Student: A tyrosine sits on a strand at this site of the target, an IclR family transcriptional regulator from Actinomycetes.

The target sequence is MHLAAFEGRDVVYIDKFESRHPVRMYSRIGLTASLHSAAVAKVLLADLPTERREAIATSIDYVKATENTIMSPRALLAELSTVRQQGWAQDNCEHEPLVHRIAVPIRDASGAVVAAASTSVPTMLLDAAGLLDLLPGLATTAEAISRELGYLPKGTAP

The starting binder, a 63-residue minibinder, is ERRRVKLKFTIEDKNGKKKKFVLELPDSLNALGVKVEVAVRKESVRIVEAEVVYDDDDFDFDF

The two are predicted to dock like this:
Amino acid sequence: MHLAAFEGRDVVYIDKFESRHPVRMYSRIGLTASLHSAAVAKVLLADLPTERREAIATSIDYVKATENTIMSPRALLAELSTVRQQGWAQDNCEHEPLVHRIAVPIRDASGAVVAAASTSVPTMLLDAAGLLDLLPGLATTAEAISRELGYLPKGTAP
Amino acid sequence: ERRRVKLKFTIEDKNGKKKKFVLELPDSLNALGVKVEVAVRKESVRIVEAEVVYDDDDFDFDF
């Protein structure tokens, strides 16, 4: 049941020649198959209760997509712990060769993560530092969405 | 050169309420292979509309 809650995915392409076309949803199944390698999946998994997160991590079929793909429950859970601590996730060419990603959470009024947004960039366009420079803008947008969904971050006092 | 790429999109919540958002990206990211992805928990939110626009007011699209 809980795994099925992450089957929806919307993808927007940014391209000089295609920027005027409507957004299309390309795949709902790929998220399930990529739970161990995709930055958005890491954001979603990191928010689950500990027992649920561990159960999913041990049930994953660890398909190797690249030389950097996380290949064990222990390694994935360690990565998810980092995601929980820092509040964002990275995919360092783990899902596709030569493509790296950052992802941030979107939360509703309950404080639960209900969506994740990411930017993916070919490594030839931005190095790791350049990718991280995109994080503040992505996080600000995700925070605006979360506030509209009723999320109130802890520590609202002055 | 100083132009920003803006992704304008509309999110619909589970009650059907719609709100528009803007993500700004450097113009250098208006290149083949750059993607913005939103993964949603089933029946929580959905993206119902999105478009990419440039800073220099090319709002008439194909006109």
């Amino acid at each position: 049941m809980h795994l099925a809650a992450f089957e929806g995915r919307d993808v927007v392409y940014i391209d000089k020649f295609e920027s005027r076309h409507p957004v299309r949803m390309y795949s709902r199944i790929g998220l399930t198959a990529s739970l161990h390698s995709a930055a958005v999946a890491k954001v979603l998994l990191a928010d689950l209760p500990t027992e649920r997160r561990e159960a999913i991590a041990t049930s994953i079929d660890y398909v190797k997509a690249t030389e950097n793909t996380i290949m064990s429950p222990r390694a994935l859970l360690a990565e998810l712990s980092t995601v929980r601590q820092q509040g964002w996730a990275q995919d360092n060419c783990e899902h596709e060769p030569l493509v790296h990603r950052i992802a941030v959470p979107i939360r509703d009024a309950s404080g639960a993560v209900v969506a994740a947004a990411s930017t993916s960039v070919p490594t030839m366009l931005l190095d790791a530092a350049g990718l991280l420079d995109l994080l503040p803008g992505l996080a600000t947008t995700a925070e605006a969405i979360s506030r509209e969904l009723g999320y109130l971050p802890k520590g609202t006092a002055p | 050169e100083r132009r920003r790429v803006k992704l304008k999109f509309t999110i619909e919540d589970k009650n059907g309420k719609k709100k528009k958002f803007v993500l700004e990206l450097p113009d250098s990211l208006n290149a083949l292979g750059v993607k913005v992805e939103v993964a949603v928990r089933k029946e929580s939110v959905r993206i119902v509309e999105a478009e990419v626009v440039y800073d220099d007011d090319d709002f008439d699209f194909d006109f």

How do they meet?

Tutor: The binder's third strand forms backbone hydrogen bonds with target strands, including the one carrying that tyrosine, Y13. Its first two strands cover a target helix around T141 and I145. All structures and binding effects here come from a model, with nothing measured. We compare each variant with the reference, the best design so far.

Student: Does the binder mutation N30->V retain, exceed or fall short of the starting binding?

Tutor: It is predicted to fall short. The loop asparagine rests against target K16, whereas valine only grazes target F17. The binder also repositions and loses some helix contacts, so the cost may extend beyond this loop.

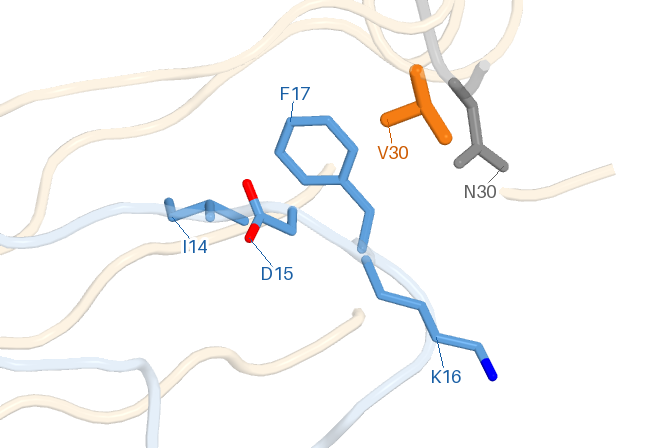
N30->V near target K16 and F17, with the old side chain gray, the new one orange and target residues blue. Each close-up shows one of several predicted models, with close polar atoms joined by dashes; the discussion ignores those that don't recur across predictions.

Student: Should I expect V45->I to change binding?

Tutor: Yes, for the better, in the prediction. This fourth-strand valine meets target L149, and isoleucine also reaches target I106 and A115. The extra carbon probably fills this hydrophobic patch more fully. This variant becomes the reference.

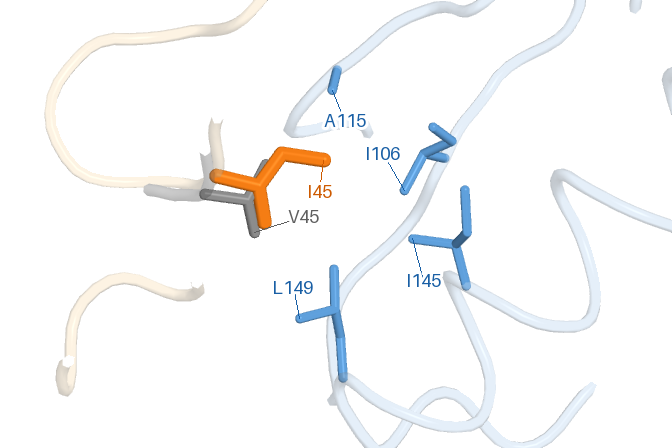
V45->I among target I106, A115, I145 and L149.

Student: Is K42->V favourable?

Tutor: It is predicted to be neutral. The loop lysine skims target E7, while valine lies against target G8 and R9 and makes a backbone bond with G8. But the binder moves and its F9 leaves the helix, perhaps cancelling the gain. K42 stays.

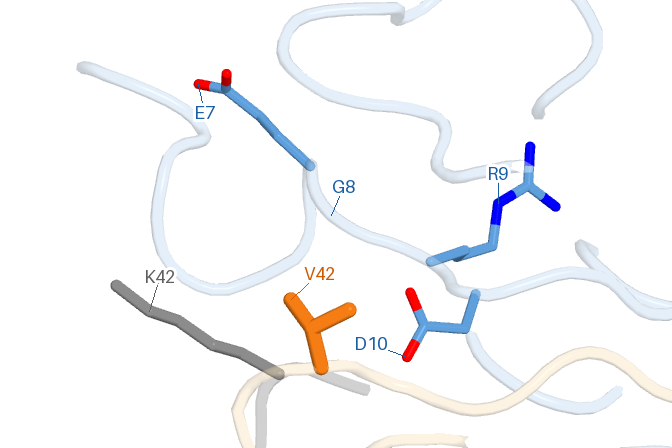
V42 replacing K42 beside target E7, G8 and R9.

Student: I only want variants that improve binding. Does V38->F qualify?

Tutor: It qualifies, as predicted binding goes up. Both third-strand residues make a backbone bond with target D10 and touch target A117. The ring may bury more nonpolar surface, though those unchanged partners don't establish why it helps. F38 joins I45 in the reference.

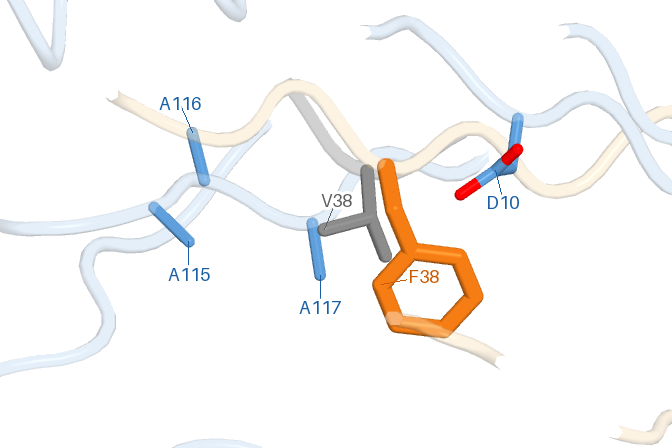
V38->F beside target D10 and A117.

Student: Could L32->M give a tighter hold?

Tutor: No, the modelled hold stays similar. The loop leucine leans on target E18, and the more flexible methionine only brushes target D15, P122 and L125. Neither seems to find a snug pocket, and L32 stays.

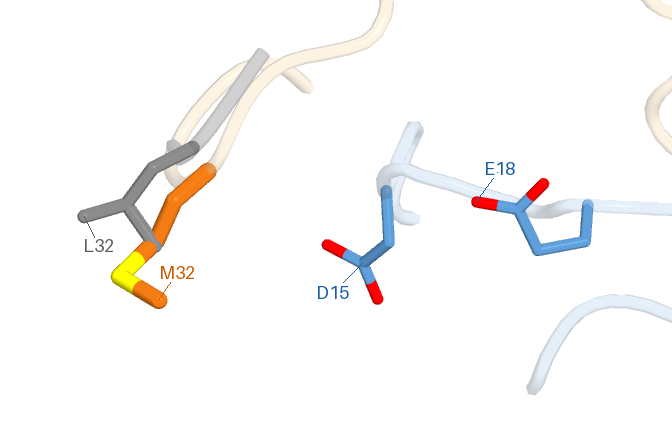
L32->M near target D15 and E18.

Student: Does R4->K improve binding?

Tutor: No, the prediction is roughly neutral. Neither residue keeps a lasting contact with the target from this first-strand position, and the positive charge is conserved. The reference is unchanged.

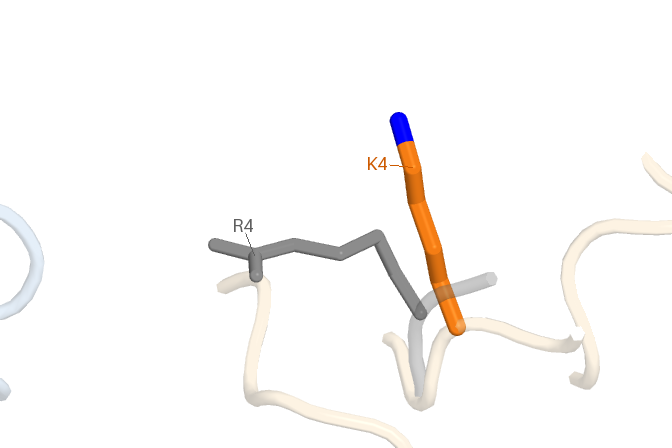
R4->K, with no target residue close enough to draw.

Student: Do L7->Y and A39->V together retain, exceed or fall short of the reference's binding?

Tutor: They are predicted to retain it. In a shifted arrangement, first-strand position 7 trades target V12 for I14. Third-strand position 39 keeps target V40 and its backbone bond to A116, adding R9, V11 and L44. Binder F9, however, loses target T141. The separate effects are unknown, and neither mutation is kept.

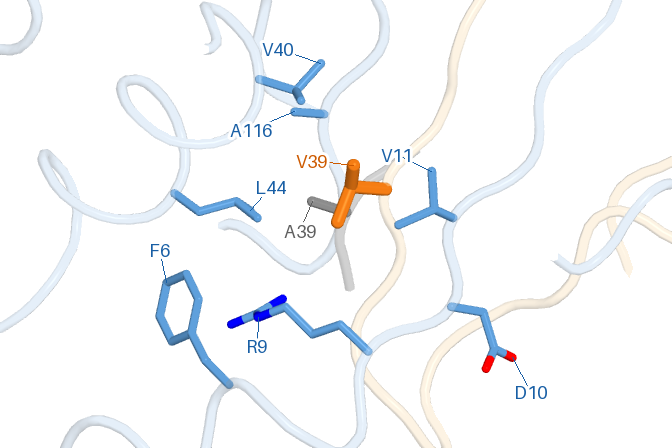
A39->V among target R9, V11, V40, L44 and A116.

Student: Should I expect F21->Y with I45->L to leave binding intact?

Tutor: Yes, predicted binding is intact. On the second strand, tyrosine keeps phenylalanine's contacts with target A144 and I145 but loses E148. Leucine keeps target A115 but loses L149. Retaining a ring and a sizeable hydrophobic group may be enough. The reference stands.

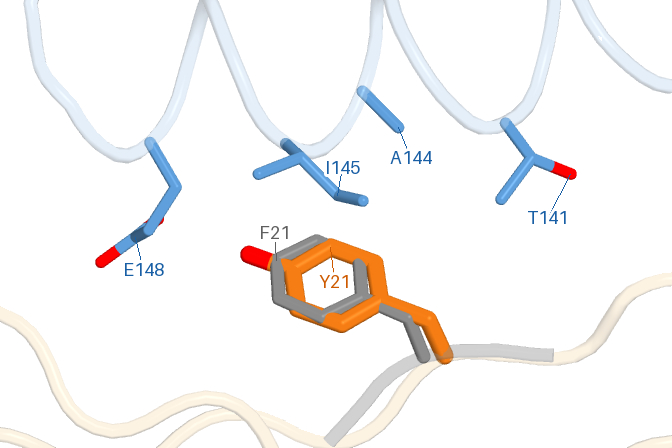
F21->Y beside target A144, I145 and E148.

Student: Is L29->Q with E43->G a favourable change?

Tutor: Yes, it is predicted to be favourable. Leucine touches target L126 and L134, while glutamine has no stable partner, and position 43 has none before or after. Nearby, binder A31 moves from target L125 to I14, and binder L32 gains target D15 and K16. The loops may settle better, but the contacts give no clear explanation, and neither mutation can take the credit alone. Both enter the reference.

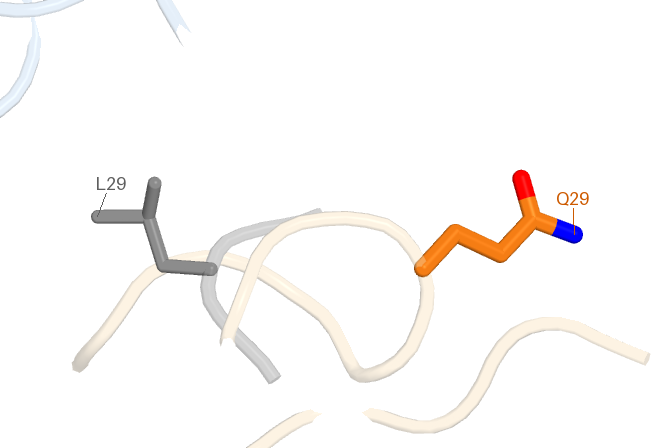
L29->Q, with the old binder overlaid on the new pose and no target residue close enough to draw.

Student: Does E37->N qualify as an improvement?

Tutor: It doesn't, as predicted binding is flat. This third-strand glutamate lies near the similarly negative target D10. Asparagine touches D10 without that repulsion and keeps the backbone bond to target S118. The backbone may matter more than the charge here. E37 stays.

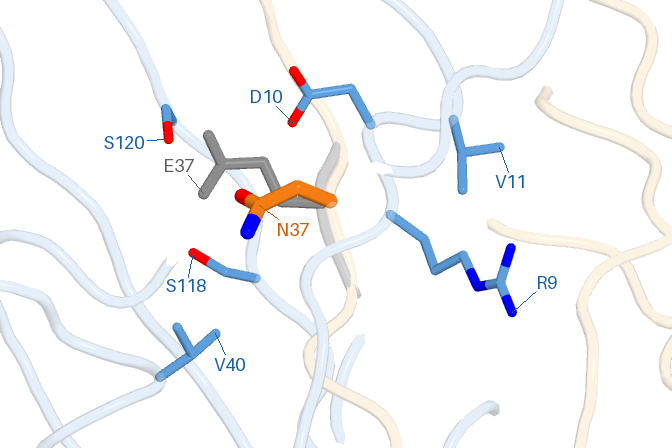
E37->N near target D10 and S118.

Student: Could V52->Y tighten the hold?

Tutor: No, the model gives a looser hold. The fourth-strand valine sits against target V12, but tyrosine reaches target D15, K16 and V23 instead. The binder is displaced, with its L7 losing target V12 and its A31 losing target I14. The ring is probably too bulky for the original fit.

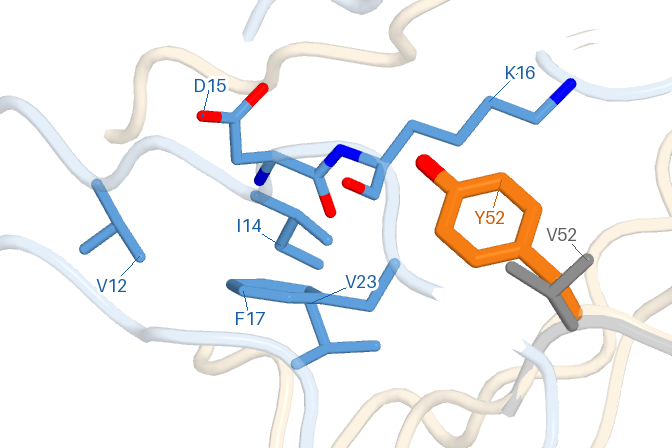
V52->Y among target V12, D15, K16 and V23.

Student: Does I45->M improve binding?

Tutor: No, it is roughly neutral in the model. Methionine keeps isoleucine's contacts with target A115 and L149 and adds I106. The patch seems to accept either hydrophobic shape, and I45 stays.

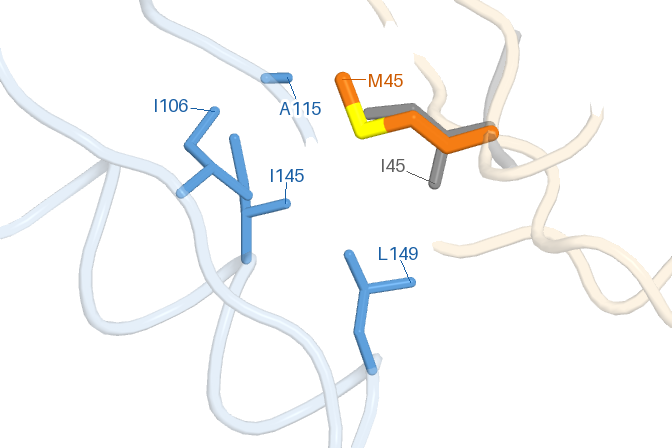
I45->M beside target I106, A115 and L149.

Student: How does L25->N with I45->M compare with the reference?

Tutor: Its predicted binding falls short. The loop leucine barely reaches target I14, and asparagine only grazes I14 and L134. Methionine gains target I106 but loses L149, while binder A31 and L32 lose contacts with target I14, D15 and K16. Since I45->M alone is neutral, suspicion falls on the polar asparagine, which may unsettle its loop.

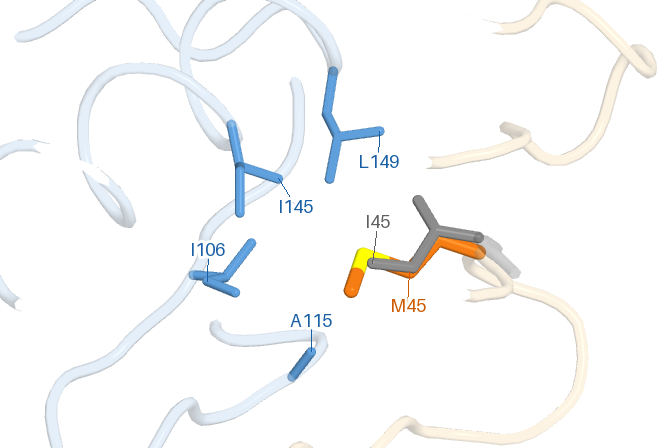
I45->M in the double variant, near target I106, A115 and L149.

Student: Should I expect F21->V with L23->K to change binding?

Tutor: Yes, and the predicted change is greatly for the worse. Valine keeps target E148 but loses A144 and I145. Lysine touches target A144 instead of leucine's partners, L138 and T141. The binder shifts, and its V22 loses a hydrogen bond to target T141. Shrinking one side chain and charging the other probably spoils the hydrophobic cover over the helix, though their shares are unknown.

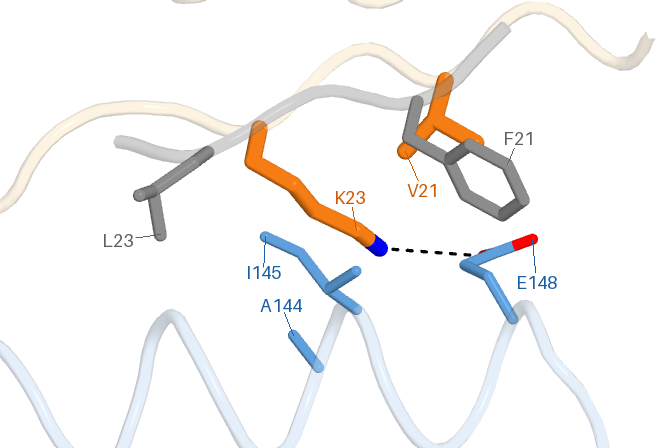
F21->V and L23->K near target A144, I145 and E148, with the old binder overlaid on the new pose.

Student: Is V34->G with I45->L favourable?

Tutor: No, it is predicted to be unfavourable. Valine, early in the third strand, makes a backbone bond with target I14. Glycine bonds to target S19 instead as the binder moves. Leucine only skims target A115, L149 and their neighbours, so both positions lose their original fit.

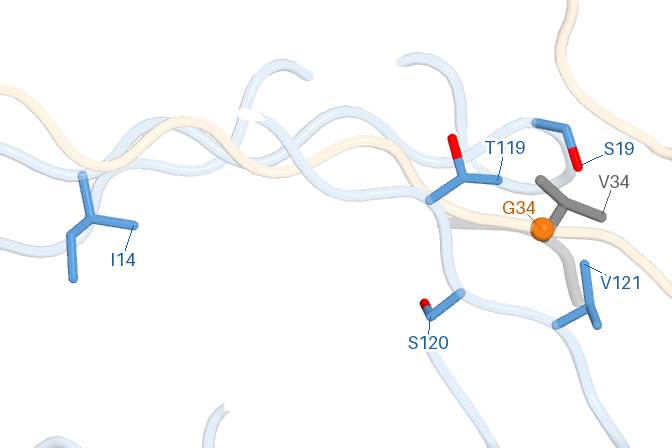
V34->G in the double variant, near target I14 and S19.

Student: Does V34->G alone qualify as an improvement?

Tutor: It doesn't, as predicted binding goes down. Glycine merely brushes target I14 and S120, and both it and binder G33 lose their backbone bonds to I14. Branched valine favours a strand, whereas flexible glycine probably lets it fray. That could also explain the preceding variant.

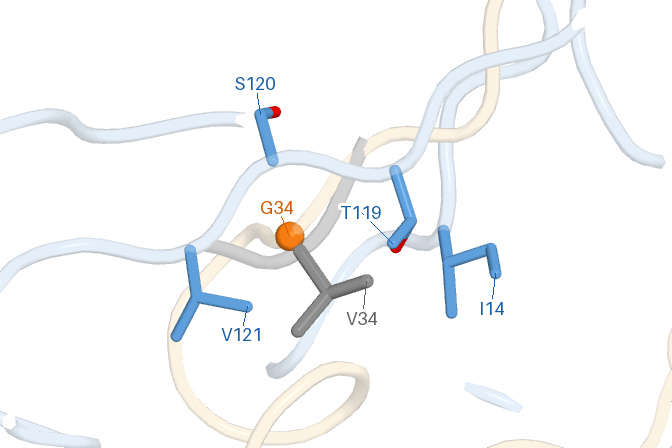
V34->G near target I14 and S120.

Student: Could F38->Y give a tighter hold?

Tutor: No, a looser hold is predicted. In the current reference, phenylalanine nestles against target V11, I106 and A117. Tyrosine keeps only A117, and its backbone bond moves from target R9 to D10. A hydroxyl probably suits these nonpolar surroundings poorly.

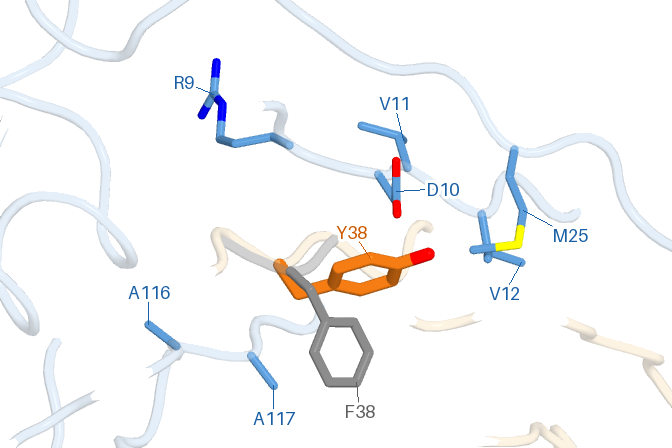
F38->Y near target R9, D10, V11 and A117.

Student: Does I47->P improve binding?

Tutor: No, the computed effect is roughly neutral. This fourth-strand isoleucine touches target V11 and M25, and proline touches V11 and R9. Proline often disrupts strands, and the contacts don't explain its tolerance here. I47 stays.

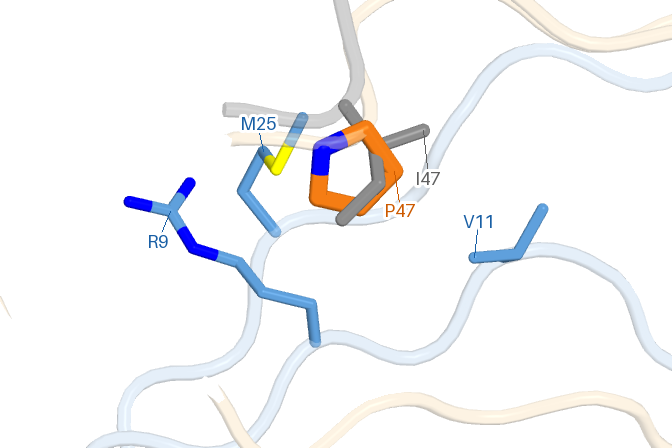
I47->P beside target R9, V11 and M25.

Student: Which design is best overall?

Tutor: The one carrying V45->I, V38->F, L29->Q and E43->G. It is predicted to bind far better than the start, with a confidently modelled interface.

Its sequence is ERRRVKLKFTIEDKNGKKKKFVLELPDSQNALGVKVEFAVRKGSIRIVEAEVVYDDDDFDFDF

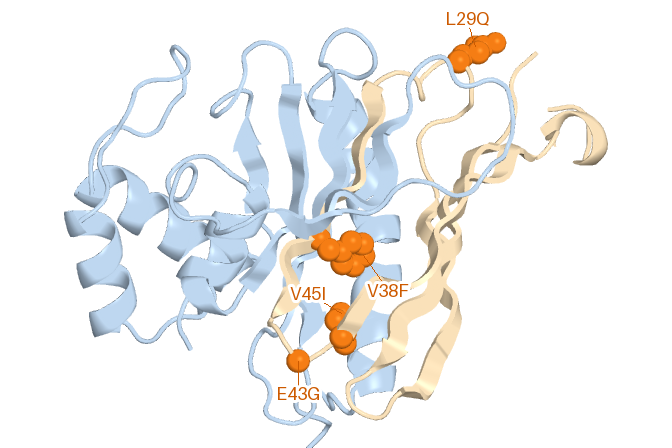
The final complex, with the target pale blue, the binder pale orange and side chains that differ from the start as orange spheres.

Student: What does this target want from a binder?

Tutor: The predictions favor a well-ordered strand through binder positions 33 to 41, bonding by its backbone to target strands on both sides. Along it, they favor valine over glycine at 34 and phenylalanine at 38, against target V11, I106 and A117.

They also favor hydrophobic cover over the target helix from binder F9, an aromatic ring at 21 and leucine at 23. Position 45 suits isoleucine or methionine against target A115 and L149, and position 52 suits a compact valine. In the loops, Q29 and G43 are favored as a pair.

The changes to avoid, by these predictions, are tyrosine at 38 or 52, glycine at 34, valine at 30, probably asparagine at 25, and above all valine at 21 combined with lysine at 23.